Designing a minibinder for a bacterial ASCH domain-containing protein

The target is an ASCH domain-containing protein from bacteria, with this sequence: MDEPTPTDQEQSRRDRAIAAFWADARIRGKLNRIEVYAGGQVSDTLPPPAWSFGDEDDPATADRLLELVLDGRKTATASAYRDYEEEARQRGPGPGDDGPGDTLTRAGVDLDLALPEPGLLSIILDGAGQPRALVRITDVQVCRFADVTEEHARLEGEGDQSLEEWRAVHRDAFAATAPHGEPVDDDTLVVLERFEVLVPASARRAARRHT

The starting binder is: SDESDVTRALIERVRRDYREAQGEGKGYRNPRSAYFAWRWAFKRVLADTDDEDDRERLRALMRFQRLDAD

Co-folded model of the target and the binder:
């Protein structure tokens, strides 16, 4: 609340950079062959969700994890499910009408969680907020922390890529961001995303070499 | 054409509301905040849109980002 908002000029510059990246990435990622009519013509001006790894005050982590993606070593990421619940609680059910997806059963107990689905595109930003990669979500799982696999840990590309190191790092990371100071235990739910890199082509090629 | 102008105006409203939903920088600091800002913007514009053809255009825009077409 006390922190000033970015100026309209700063936001506009970031939005223009993302839009320019998206326009180029659609061509380089060969997405123009699969555009749905009506939505496809409009997609040139509506980039997919853009985000960076890490928290808002950790641009070094954002840069480090993005480097793993660009080197083809990172094709998965993880979040704590409770962070999705807290975000949904803070934003509320959302304004307005029954658009696509709002008739989803409300399986989340009155919360409209914005969990990603396979097929979703994302633009990954670096620590300075600049667009650097276009990815497509290929798999989304919600599971217990204890049920995360060695394969997932390997796909995250961090450290020695072992499950043991993954657990140590993520136990600390998820505990540090817990909305109510909750500990991380075996039953803590996590959201696992796998993704493929579409742009840049060098990252896409590098990722294929590691798999 | 008038249809192209209407679609462009809807896009601009979605873009504006997406920027607003990003708030004071939170909308792109992690994937979940970006996903919420995206969905929130579409839902807000849809809630303010009475014309059924325009509502269908908005729904098509939402579906496109999923790359679900074969």

Every structure and effect here is computed, with outcomes drawn from comparisons of predicted interfaces rather than from measurements.

Candidate 1. I11T, A37Q, K43W and R55F in the binder are predicted to weaken binding greatly. Originally, I11 rests against the target's V42 and T45, and K43 forms a salt bridge with its D112. The replacements shrink that hydrophobic side chain and remove that charge, but with no reliable bound structure we cannot assign blame. The starting design remains the current lead.

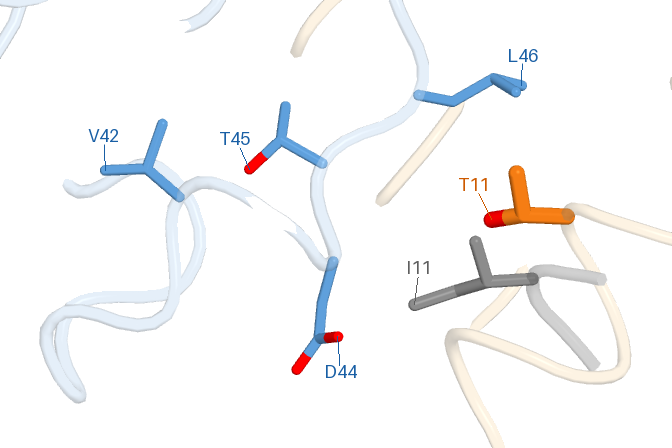
I11T beside target V42, D44, T45 and L46, with the old side chain gray, the new one orange and target residues blue. The close-ups each come from a single predicted structure, whose polar contacts are dashed; the text counts only contacts that most of the models share.

Candidate 2. The binder with S33A and Y35I is expected to bind less avidly than the current lead. In helix 2, alanine gives up serine's hydrogen bond to the target's E87. Isoleucine still meets the target's P49 and L120, but loses P116 and the hydrogen bond to E193. Either acidic residue may miss its partner.

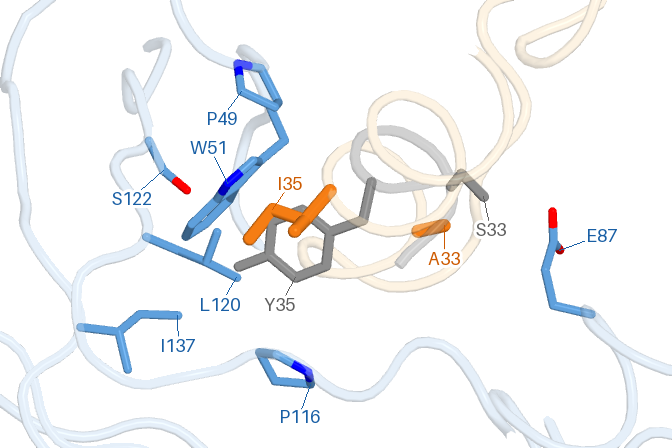
Y35I and S33A with target P49, E87, P116 and L120.

Candidate 3. For F36R, the predicted binding outlook is negative. F36 lies against the target's E87, A88, R91, L113 and A114. Arginine adds hydrogen bonds to the target backbone at D112 and L113, but covers less of that patch and puts positive charge near R91. In this setting, the exchange apparently does not pay.

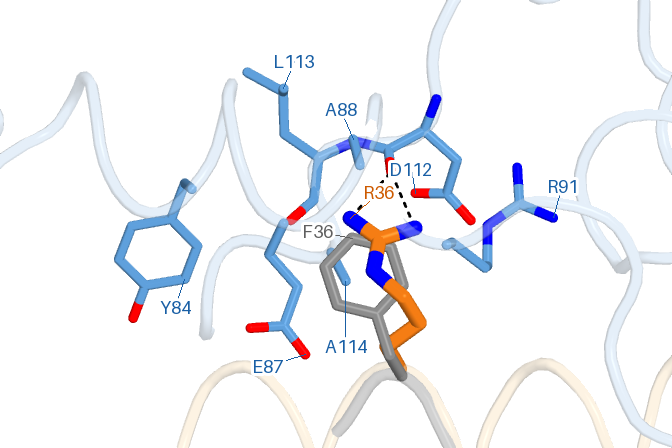
F36R among target E87, A88, R91, D112, L113 and A114.

Candidate 4. Q22Y and L67W weaken modelled binding sharply. From helix 1, the new tyrosine only grazes the target's A50 and W51. In the binder's tail, leucine nestles among the target's L31, I34 and L121, whereas tryptophan keeps L31 and turns to R33 and the G119 backbone. It may be too bulky, though neither replacement is tested alone.

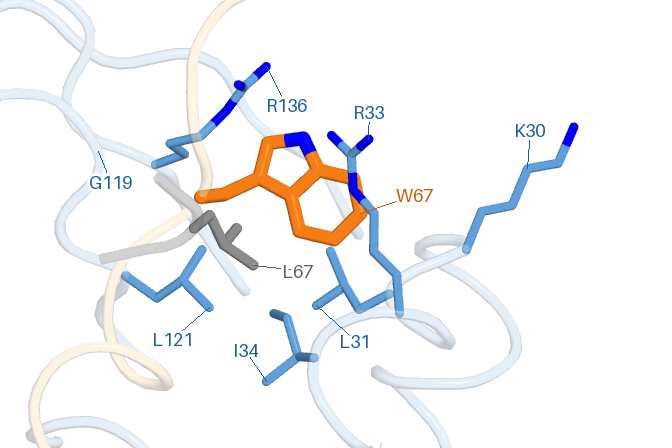
L67W near target L31, R33, I34, G119 and L121.

Candidate 5. With R29N and M62K, we expect less avid binding than the current lead's. Loop position 29 still touches the target's E56 and adds D55, but no longer offers these acids a positive charge. Position 62 has no lasting contact either way. The binder's Y35 also loses its hydrogen bond to the target's E193, so the cost may be partly indirect.

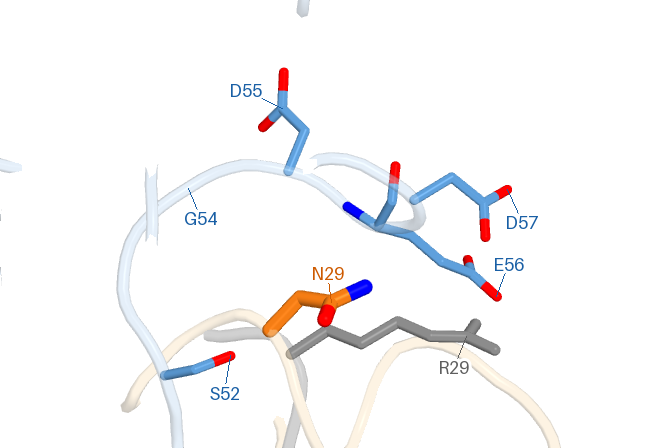
R29N beside target D55, E56 and D57.

Candidate 6. For R32A and K43R, the computed outlook is about neutral. A32 stays against the target's D83 and Y84 but loses the salt bridge to D83, while R43 bridges to the target's D97 as well as D112. Gain and loss may cancel, or both may be small. We keep the current lead.

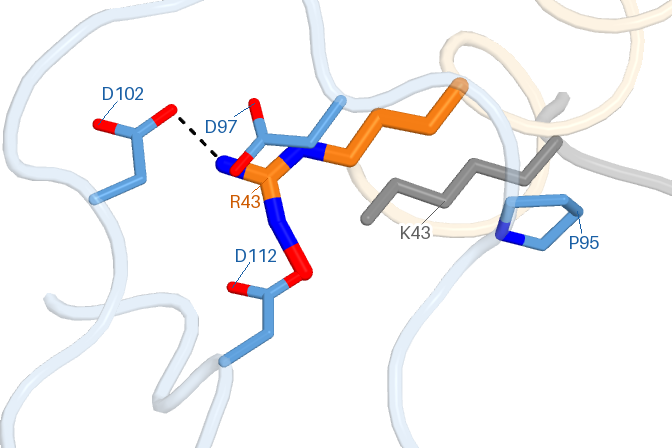
K43R with target D97 and D112.

Candidate 7. I11M and M62L leave predicted binding essentially as it is. Methionine shifts position 11 from the target's V42 and T45 to T45 and L46, and position 62 again makes no lasting contact. One medium-sized hydrophobic side chain seems to stand in for another, and neither replacement is kept.

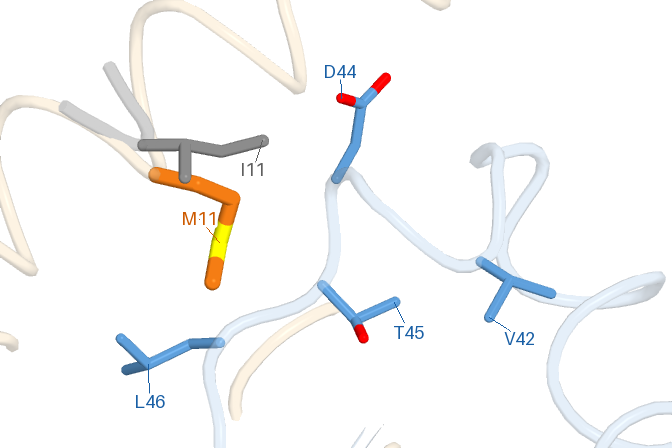
I11M near target V42, T45 and L46.

Candidate 8. The binder with R8Q is expected to bind about as avidly as the current lead. R8, in helix 1, has no consistent partner here, and glutamine merely brushes the target's T45. Little is exchanged, so we stay with the starting design.

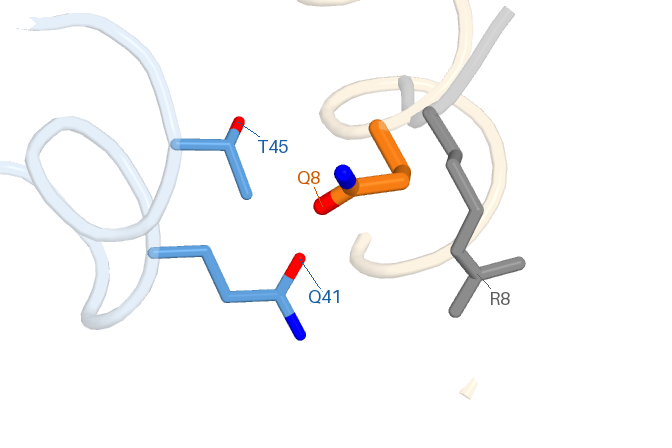
R8Q near target Q41 and T45.

Candidate 9. For R29S, N30P, F36A and F64I, the predicted outlook is negative. S29 leaves the target's E56, P30 meets its F53, and I64 keeps its W22 while adding I34 and T45. A36 all but abandons the patch that phenylalanine covers, which is a plausible cost. But the whole binder shifts, and its Y28 loses several contacts, so the causes are entangled.

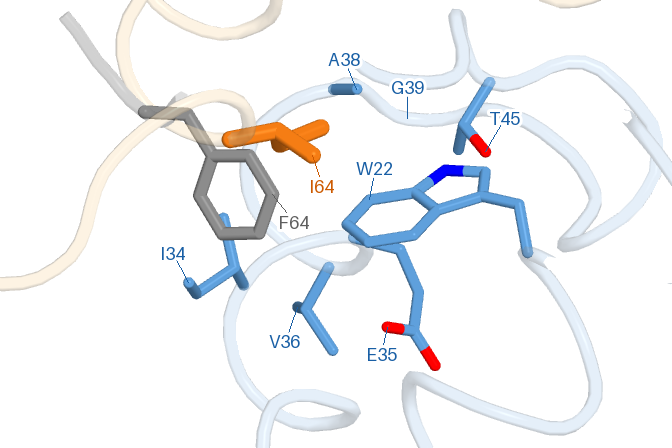
F64I with target W22, I34 and T45.

Candidate 10. F64N and Q65N, in helix 3, leave modelled binding about unchanged. N64 loses the ring's contacts with the target's W22 and S43. N65 preserves the contact with the target's P48 and the backbone hydrogen bond with L121, while the binder's L67 gains backbone bonds to the target's G119 and R136. This stretch may depend more on its backbone than on these side chains. Neither replacement is retained.

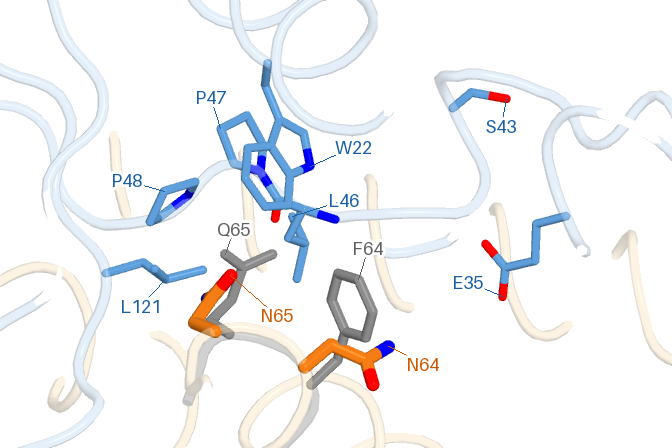
Q65N and F64N with target W22, S43, P48 and L121.

Candidate 11. The binder with W38M is expected to bind more avidly than the current lead. In helix 2, tryptophan contacts the target's L46 and P49, while methionine here holds only P49. Elsewhere, the binder's R29 gains a salt bridge to the target's D57, and the tail loses some contacts. A slimmer, flexible side chain may seat more easily, though the contacts alone do not explain the gain. This becomes the current lead.

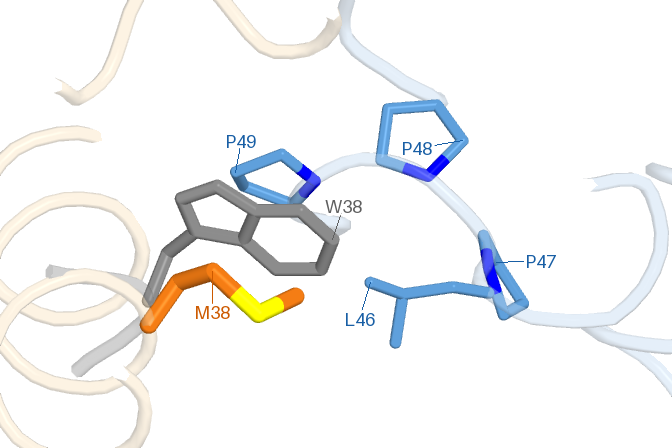
W38M beside target L46, P47, P48 and P49.

Candidate 12. For Y28F and Y35R, the computed outlook is positive. F28 moves from the target's R14 and L125 to W51, keeping its backbone bond with S52. R35 lets go of the target's P49, keeps P116 and L120, and forms a salt bridge with E193. Its long stem and charged tip seem to suit a hydrophobic patch beside an acid, although the binder also shifts and the credit cannot be divided. We carry both replacements forward.

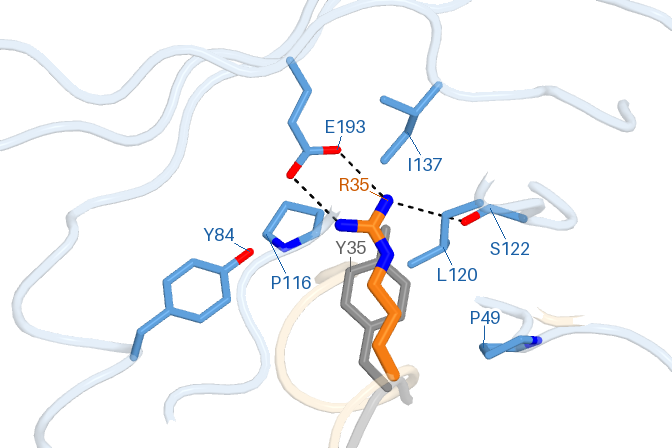
Y35R with target P49, P116, L120 and E193.

Candidate 13. N30P, P31K, F36R and A69D are predicted to strengthen binding. P30, like asparagine, only skims the target. K31 keeps proline's contact with the target's W51, adding hydrogen bonds to T77 and S79 and a salt bridge to E193. In the tail, previously unengaged position 69 now pairs with the target's R136. R36 again bonds to the target backbone at D112 and L113, still close to R91's like charge. Since F36R does worse alone, its companions may outweigh it, or the shifted binder may accommodate it better. All four enter the current lead.

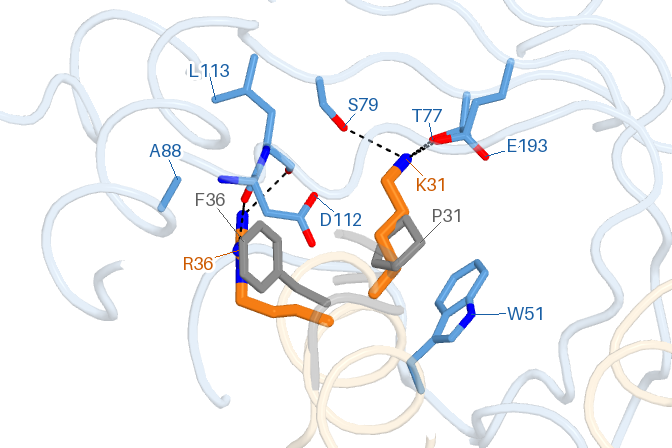
F36R and P31K with target W51, T77, S79, D112, L113 and E193.

Candidate 14. With T7R, I11Y, Y18F and M38A, we expect far less avid binding than the current lead's. R7 settles against the target's D44, and Y11 bonds to the backbone of D44 but leaves L46. F18 loses an already faint contact. A38 withdraws from the target's L46 and scarcely reaches P49. Stripping hydrophobic cover from L46 is a plausible cause, though no replacement is isolated.

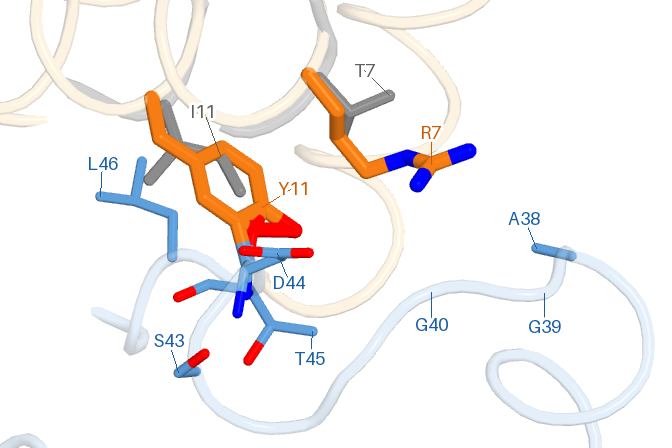
I11Y and T7R near target D44, T45 and L46.

Candidate 15. For A37S, the predicted outlook is negative. Alanine has no lasting target contact, and serine adds a hydrogen bond to the target's R91. Yet the binder's Q65 loses its bonds to the target backbone at P47 and L121. Serine favors helices less than alanine does, so it may unsettle helix 2. A new hydrogen bond is no guarantee of improvement.

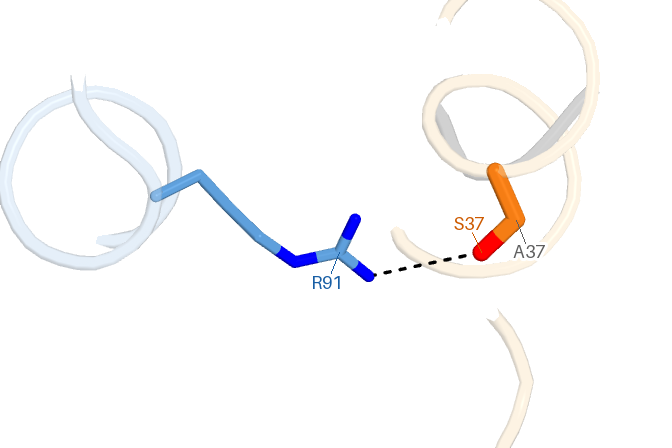
A37S beside target R91.

Candidate 16. F42I weakens modelled binding greatly. Both side chains reach from helix 2 to the target's L46, but the binder's R15 now loses L46, and its S33 and F64 lose the target's E87 and Y37, respectively. We can infer that the ring fills space, or supports the helices, in a way that smaller, branched isoleucine cannot.

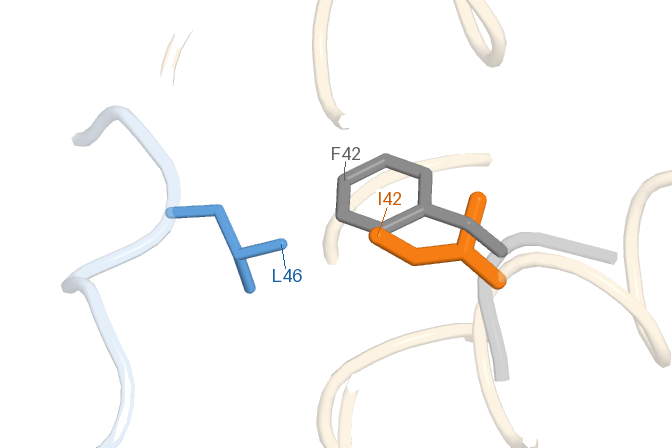
F42I beside target L46.

The best design overall is candidate 13, carrying Y28F, N30P, P31K, Y35R, F36R, W38M and A69D. Its interface is confidently modelled, and it is predicted to bind far better than the start. Its sequence is: SDESDVTRALIERVRRDYREAQGEGKGFRPKRSARRAMRWAFKRVLADTDDEDDRERLRALMRFQRLDDD

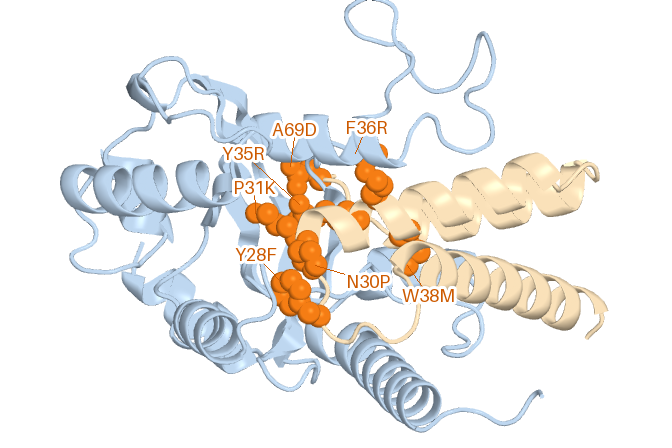
The final complex, with the target pale blue, the binder pale orange and side chains that differ from the start as orange spheres.

So what does this target want? The predictions favor hydrophobic cover over its L46 and P49, supplied by the binder's I11, V14, M38 and F42. Position 42 prefers phenylalanine to isoleucine, and position 38 prefers methionine to tryptophan.

Around that patch, they favor complementary charges. The binder's K31 and R35 meet the target's E193, its R32 meets D55, D83 and E87, and its R39 and K43 meet D112. In the tail, the binder's D69 pairs with the target's R136, while Q65 and L67 hydrogen-bond to the target backbone. The new charges arrive in groups, so their individual worth is uncertain.

The predictions argue against serine at binder position 37 and against F36R alone in the starting design. More tentatively, they disfavor alanine at 36 or 38, tryptophan at 67, and removing the side chains that engage the target's acids from 29, 33 and 35.